Side-chain edits in an antibody Fv modelled against a Streptomyces acyl carrier protein

Target acyl carrier protein: MKAEYGNEADRTAALIEIWREVLGPQHLDEDSDLFEAGGASMHVLEIVGRVSEVMDVNVRLRQIFEYSTPKSLSVFLGASQLQSER

Starting Fv: VH: QVQLVQSGAEVKKPGASVKVSCRASGYPITWSRVSWVRQAPGQGLEWMGWIHADEGATDYSQKLQGRVTMTTDTSTNTVYMELRTLQSDDTAVYYCARDTKYTSGSGYHYTLAVWGQGTTVTVSS VL: DVVMTQSPLSLPVTLGQPASISCRSSQSLLDSDGSSYLNWFQQGPGQSPRRLIYKASRRVSGVPDRFSGSGSGTDFTLKISRVEAEDVGVYYCMQNAYKHFTFGGGTKVEIK

This is the structural model for those sequences.
Amino acid sequence: MKAEYGNEADRTAALIEIWREVLGPQHLDEDSDLFEAGGASMHVLEIVGRVSEVMDVNVRLRQIFEYSTPKSLSVFLGASQLQSER
Amino acid sequence: QVQLVQSGAEVKKPGASVKVSCRASGYPITWSRVSWVRQAPGQGLEWMGWIHADEGATDYSQKLQGRVTMTTDTSTNTVYMELRTLQSDDTAVYYCARDTKYTSGSGYHYTLAVWGQGTTVTVSS
Amino acid sequence: DVVMTQSPLSLPVTLGQPASISCRSSQSLLDSDGSSYLNWFQQGPGQSPRRLIYKASRRVSGVPDRFSGSGSGTDFTLKISRVEAEDVGVYYCMQNAYKHFTFGGGTKVEIK
């Protein structure tokens, strides 16, 4: 994961922007559920690609479905990074 | 589209059981936790419990503990809610909902964001 | 379990007028992060419930800004600044601060 995304708040802010880019204009925050906001499977694919590229992480489809808010995914990515570094 | 599609209406006699299905469309149901909520005619919403479809872990409301069983069939992408020893006051619309996981403080909380269309179960003699 | 008490049970409103719904919990819904874990749901006639408000005051995306939530701890309010015909239905508060979700008894909003 790129060093600029080591901080949870910076990751969360970037994920909110990715949500906005993929879903289009609407009010979204750190707790906006992707599917409640109108996301579909094709939006999940797009999010995986953007998150992987922007943050240089290996993100799977399942993780977007299980952690379907910007903050929950941010926390998960931080925890996963610590496990990998062991 | 991410959707939950439920089985059709059922009519049962007191003492029988009912098994309502909830099929996920647009994602593998094993990637979610699913809650069941019921609503008797003219009454409010009552949370029944949840199943995490991957592990099969469950947590049932105390009122229904012992009468309710939730299960998963991964081959059909479906969760089931079975309610046994039916009485007339079990007449209700039964909803499934995909629980959304989100972070609070140092842990996770859940909420009911995506709902199925409901299944009417009528218990009458 | 946490008991959620709504008032009023029935709320007839003239179109274009404000509406206010109260919800009280038997235990504090305030978490260590400073948020109160209280949701508001709307259920139109013959429809599944949909979520309007979470964390007491935050609108779900796509919910009109005429809906607002307020309150903290044990006392909460949902307000509709100008009721429209599409707002007819039953409104429920729900706590997700504790292990087992509990709902209020509902408030039926209708046009008089």

The site is largely acidic. Target Asp29, Glu30, Asp31, Asp33 and Glu36 lie mainly against VL CDR-L2, nearby framework and VH CDR-H3. Target Phe35, Phe65 and Tyr67 offer aromatic surface to VH, with Arg62, Glu66, Lys71 and Val75 also in contact. Numbering is sequential along each chain, and residues not marked VH or VL belong to the target. All structures and binding effects are computed and would need testing by experiment. Each mutant is built on the baseline, the best design up to that point.

Mutant 1. VH lysine 101 goes to valine, tyrosine 102 to histidine and threonine 103 to lysine. The original lysine pairs with Glu66 and rests on Tyr67, the tyrosine grazes Asp31, and the threonine meets Lys71 and Val75. The mutant ranks worse. Hydrogen bonds form from the VH Val101 backbone to Thr69 and from VH His102 to the Asp31 backbone, but losing the Glu66 salt bridge and placing a positive charge beside Lys71 probably outweigh them.

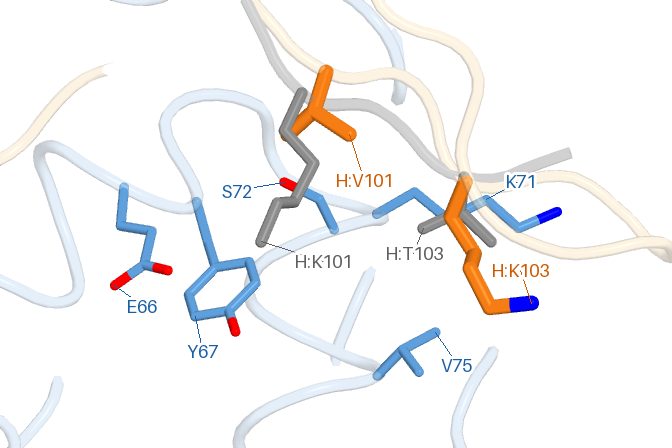
VH threonine 103 to lysine and lysine 101 to valine near Glu66, Tyr67, Lys71 and Val75, with old side chains gray, new ones orange and target residues blue. Only one of the repeated predictions is pictured each time, with dashes for its possible hydrogen bonds; some don't hold up in repeat predictions, and the text doesn't count them.

Mutant 2. VH threonines 100 and 103 both become valine, and VL lysine 99 becomes glutamate. VH Thr100 hydrogen-bonds to Asp33, VH Thr103 touches Lys71 and Val75, and VL Lys99 has no lasting contact. These edits are predicted to strengthen binding and enter the baseline. VH Val100 still lies against Asp33, VH Val103 adds Ser72, and VL Glu99 stays clear. A nonpolar group may suit Val75 and the Lys71 stem, though no edit is isolated.

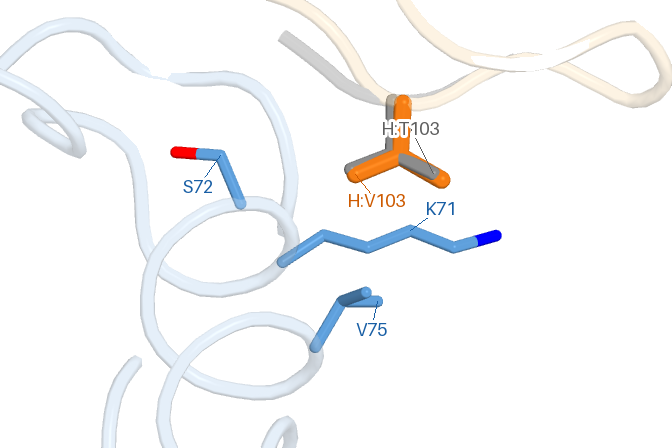
VH threonine 103 to valine beside Lys71, Ser72 and Val75.

Mutant 3. The edits are VH proline 28 to isoleucine, VH tryptophan 31 to phenylalanine and VL arginine 58 to lysine. The proline makes no stable contact, the tryptophan covers Leu61, Arg62 and Phe65, and the arginine bridges Glu30 and Asp31. Predicted binding is essentially unchanged, and the baseline stays. VH Ile28 reaches Phe65, while VH Phe31 leaves Leu61 and VL Lys58 pairs only with Asp31, so gains and losses may cancel.

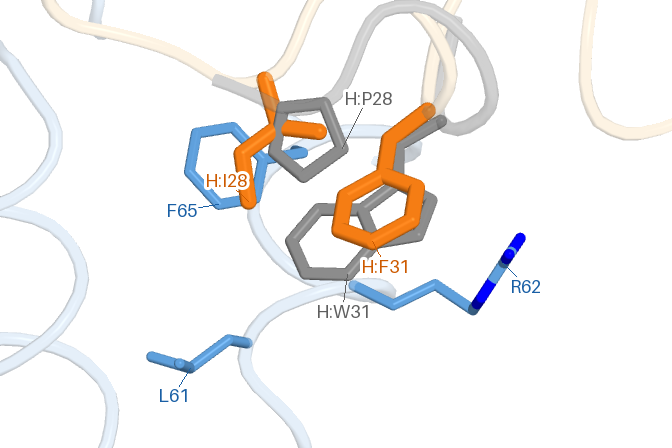
VH tryptophan 31 to phenylalanine and proline 28 to isoleucine near Leu61, Arg62 and Phe65.

Mutant 4. VH alanine 113, against Glu36, changes to methionine. VL lysine 55, paired with Asp31, changes to isoleucine, and VL serine 61, hydrogen-bonded to Gln26 and the His27 backbone, to leucine. The modelled interaction gets much weaker. The methionine extends to Asp33 and the leucine touches His27 and Ala37, but those polar bonds vanish, as does the bridge from VH Arg98 to Asp33. Nonpolar groups seem poor substitutes on this acidic face.

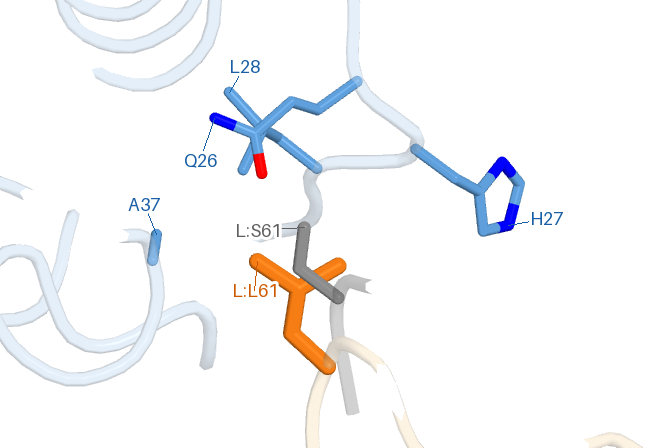
VL serine 61 to leucine with Gln26, His27, Leu28 and Ala37.

Mutant 5. VH tryptophan 31, on Leu61, Arg62 and Phe65, becomes phenylalanine, and VH serine 104, without a regular partner, becomes glycine. The pair is predicted to boost binding and is carried forward. VH Phe31 keeps Arg62 and Phe65. VH Val2 now meets Ala40, VH Pro28 meets Phe65, and VH Gly26 gains a backbone-to-backbone bond with Ser41. The smaller ring may let CDR-H1 settle closer, although the glycine could contribute indirectly.

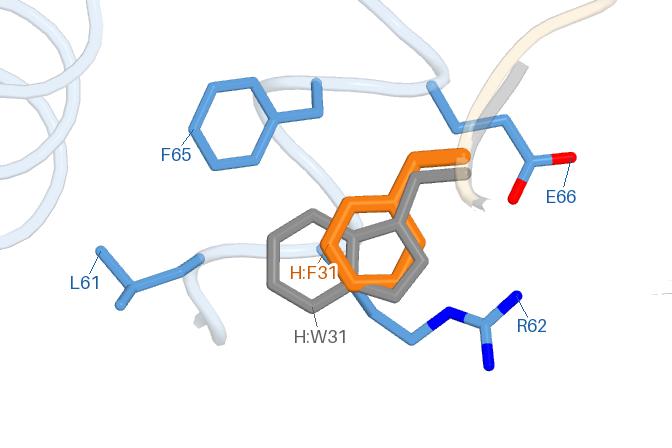
VH tryptophan 31 to phenylalanine with Leu61, Arg62, Phe65 and Glu66.

Mutant 6. VH valine 103, on Lys71, Ser72 and Val75, changes to glutamate, and VL serine 61, bonded to Gln26 and His27, to proline. Binding is predicted to weaken. The glutamate forms no salt bridge with Lys71, the proline touches Leu28 and Ala37 without hydrogen bonding, and the contacts gained in mutant 5 disappear. Lost hydrogen bonds and an unpaired charge are plausible causes.

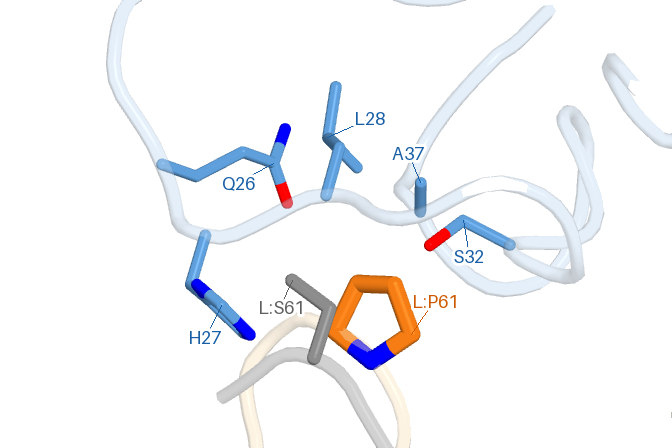
VL serine 61 to proline near Gln26, His27, Leu28 and Ala37.

Mutant 7. In VH, proline 28 goes to isoleucine, isoleucine 29 to alanine and histidine 52 to lysine. Only the proline has a steady contact, with Phe65. The mutant ranks about level with the baseline and is not kept. VH Ile28 adds Phe35 and VH Lys52 pairs with Glu66, perhaps offset by losing the Ala40 contact and a backbone bond to Ser41.

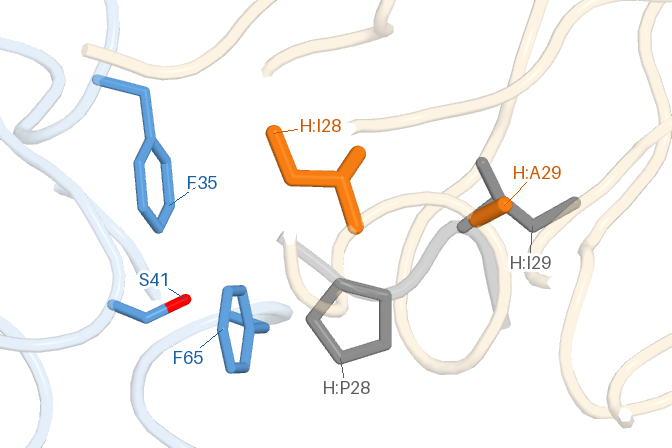
VH proline 28 to isoleucine and isoleucine 29 to alanine near Phe35, Ser41 and Phe65.

Mutant 8. VH arginine 98 becomes glutamate, while VH tyrosine 102 and VL serine 61 become glycine. The arginine engages Asp33, Phe35, Ser68 and the Phe65 backbone, the tyrosine brushes Asp31, Thr69 and Ser72, and the serine bonds to Gln26 and His27. This Fv is predicted to bind far more weakly. It docks differently, with VH Glu98 bonded to Ser41 and neither glycine making firm contact. Reversing the charge facing Asp33 probably removes an anchor.

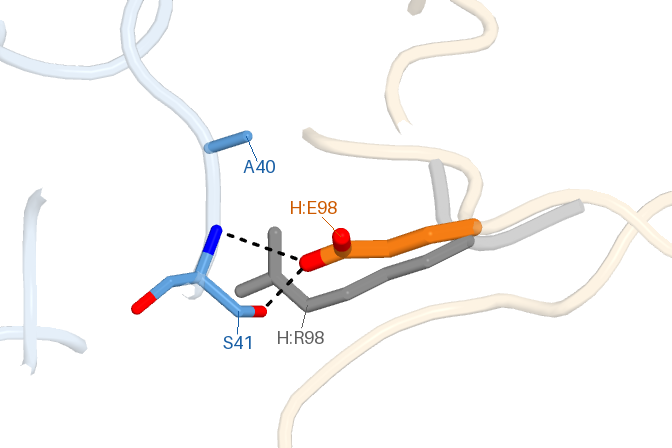
VH arginine 98 to glutamate with Ala40 and Ser41, the baseline Fv superposed on the mutant.

Mutant 9. VH valine 34, away from the target, goes to isoleucine, and VH lysine 101, on Glu66 and Tyr67, to leucine. The result ranks worse. The leucine retains Tyr67 but cannot pair with Glu66, and VH Tyr108 leaves Tyr67. Together with mutant 1, this suggests that the lysine's charge matters.

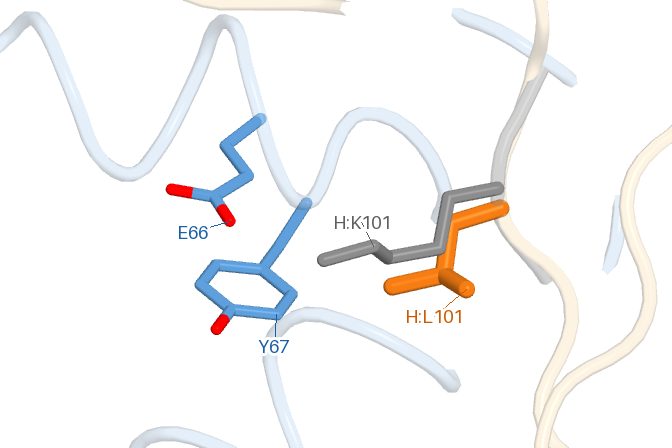
VH lysine 101 to leucine beside Glu66 and Tyr67.

Mutant 10. VH phenylalanine 31, on Arg62 and Phe65, returns to tryptophan, and VH valine 103, on Lys71, Ser72 and Val75, to threonine. The reversal is predicted to diminish binding. The threonine keeps the same neighbours and the tryptophan regains Leu61, but the gains of mutant 5 are lost despite VH Gly104 remaining. At least one of the phenylalanine and valine therefore appears useful.

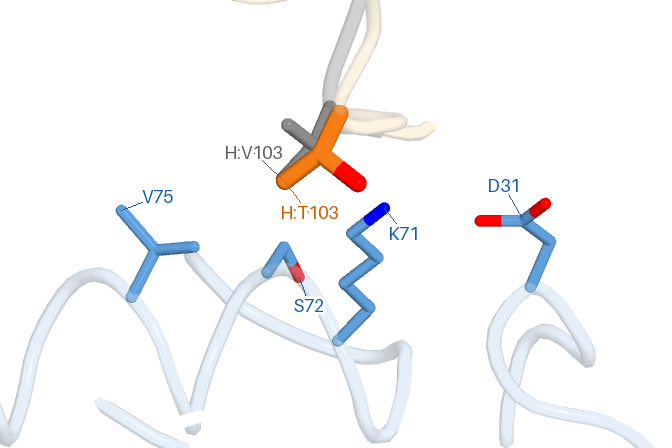
VH valine 103 to threonine with Asp31, Lys71, Ser72 and Val75.

Mutant 11. In VH, proline 28 changes to asparagine, valine 100 to tyrosine and tyrosine 108 to phenylalanine. The old residues rest on Phe65, Asp33 and Tyr67, respectively. The modelled interaction gets weaker. VH Tyr100 adds Thr69 and a hydrogen bond to Glu36, and VH Phe108 adds Ser72, but VH Asn28 only skims Phe65. VH Arg98 loses its bond to the Phe65 backbone and VH Val103 leaves Val75, so the bulky tyrosine may displace CDR-H3.

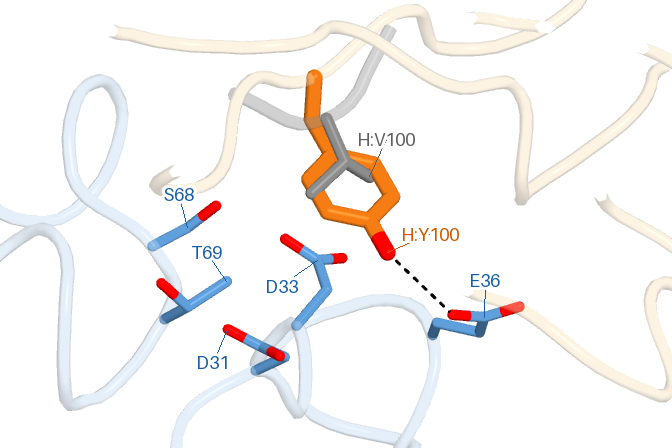
VH valine 100 to tyrosine near Asp33, Glu36 and Thr69.

Mutant 12. VH aspartate 54, paired with Arg62, becomes tryptophan. VH alanine 113, against Glu36, and VL lysine 55, paired with Asp31, both become tyrosine. The mutant ranks far worse. VH Trp54 lies on Arg62 and VH Tyr113 reaches Phe35, while VL Tyr55 hardly meets Asp31. Aromatic packing apparently fails to replace the salt bridges.

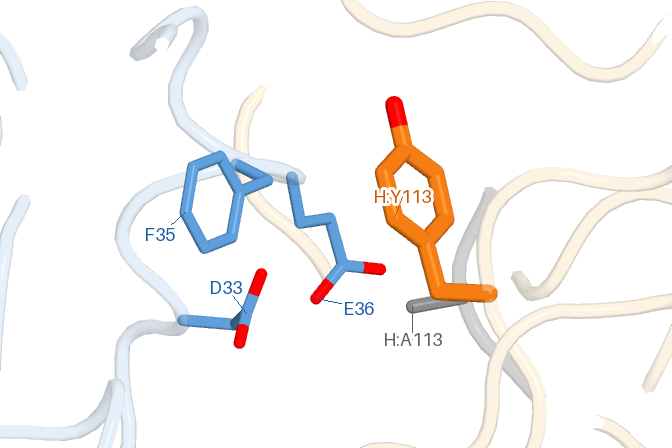
VH alanine 113 to tyrosine with Asp33, Phe35 and Glu36.

Mutant 13. VH aspartate 54, the partner of Arg62, goes to glutamine, and VH alanine 113, beside Glu36, to lysine. Binding is predicted to weaken sharply. The glutamine scarcely reaches Arg62, and although the lysine pairs with Asp33, VH Val100 loses that residue. The missing Arg62 bridge, crowding near Asp33, or both may be responsible.

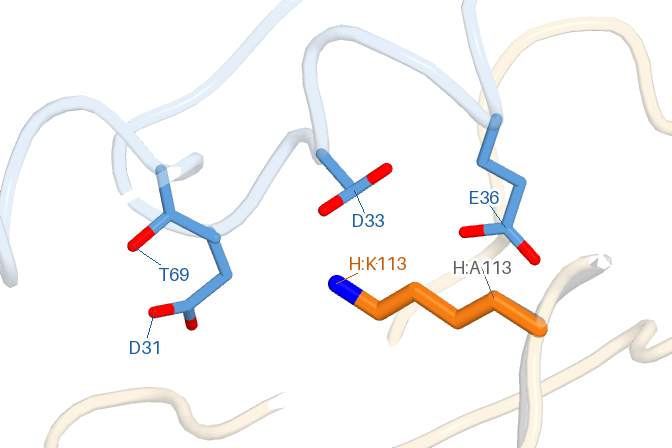
VH alanine 113 to lysine near Asp31, Asp33 and Glu36.

Mutant 14. VH valine 100, on Asp33, changes to arginine, and VL arginine 58, bridging Glu30 and Asp31, to asparagine. The modelled interaction becomes much weaker. VH Arg100 pairs with Asp33 and Glu36, whereas VL Asn58 merely grazes Asp29. Salt bridges seem not to be interchangeable here, perhaps because VH Arg98 and VL Arg51 already serve Asp33 and Glu36.

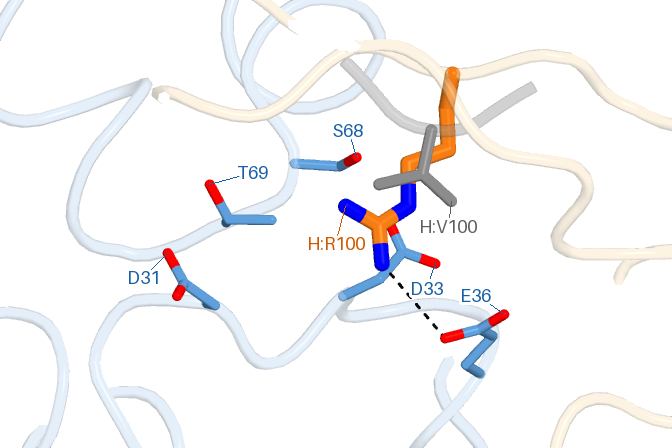
VH valine 100 to arginine near Asp31, Asp33 and Glu36.

Mutant 15. VH glycine 26, whose backbone bonds to Ser41, becomes leucine, and VH tyrosine 102, lightly touching Asp31, Thr69 and Ser72, becomes arginine. The edits are predicted to diminish binding greatly. The leucine keeps the Ser41 bonds and adds Ala40, and the arginine bonds to the Asp31 backbone. The contacts do not explain the result, though replacing glycine might strain the loop.

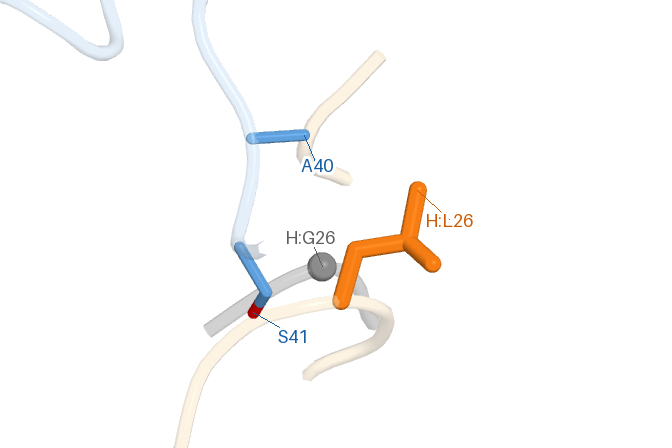
VH glycine 26 to leucine beside Ala40 and Ser41.

Mutant 16. In VH, tyrosine 27 goes to arginine, tyrosine 108 to leucine and alanine 113 to glutamate. These residues lie against Phe65, Tyr67 and Glu36, respectively. The mutant ranks far worse, and its placement is too uncertain to assign contacts. Removing aromatic packing and putting an acid beside Glu36 could both contribute.

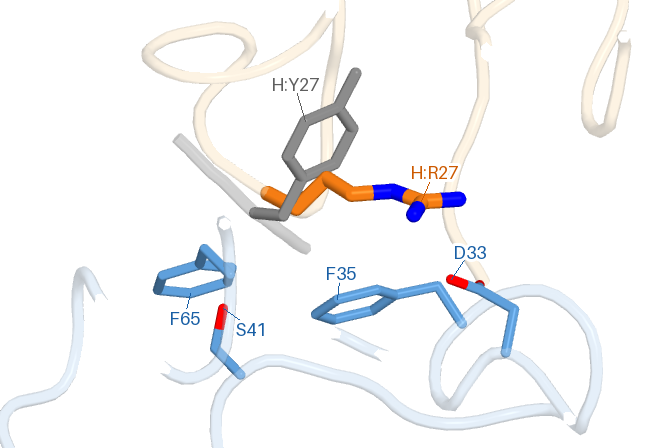
VH tyrosine 27 to arginine with Asp33, Phe35, Ser41 and Phe65.

The best design is mutant 5, which carries VH Phe31, Val100, Val103 and Gly104 with VL Glu99. It is predicted to bind far more tightly than the starting Fv, with moderate confidence in the interface.

Final Fv: VH: QVQLVQSGAEVKKPGASVKVSCRASGYPITFSRVSWVRQAPGQGLEWMGWIHADEGATDYSQKLQGRVTMTTDTSTNTVYMELRTLQSDDTAVYYCARDVKYVGGSGYHYTLAVWGQGTTVTVSS VL: DVVMTQSPLSLPVTLGQPASISCRSSQSLLDSDGSSYLNWFQQGPGQSPRRLIYKASRRVSGVPDRFSGSGSGTDFTLKISRVEAEDVGVYYCMQNAYEHFTFGGGTKVEIK

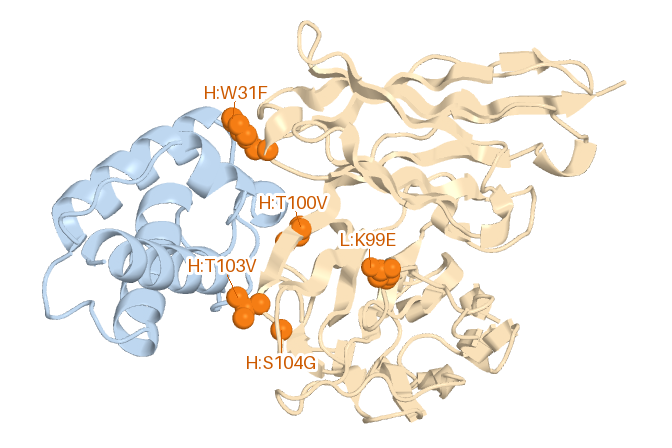
The final complex, with the target pale blue, the Fv pale orange and side chains differing from the start as orange spheres.

Because the edits come in groups, preferences at single positions remain inferences. The predictions favor keeping the existing charge pairs: VH Arg98 with Asp33, VH Lys101 with Glu66, VH Asp54 with Arg62, VL Lys55 with Asp31, and VL Arg58 with Glu30 and Asp31. They also favor serine at VL 61 for hydrogen bonds to Gln26 and His27, and rings at VH 27, 31 and 108 against Phe65 and Tyr67, with phenylalanine at VH 31. Compact residues fare best at VH 26 (glycine), 100 and 103 (valine), and 113 (alanine). The changes to avoid are enlarging those positions, trading a salt bridge for nonpolar packing, and adding positive charge simply because the target is acidic.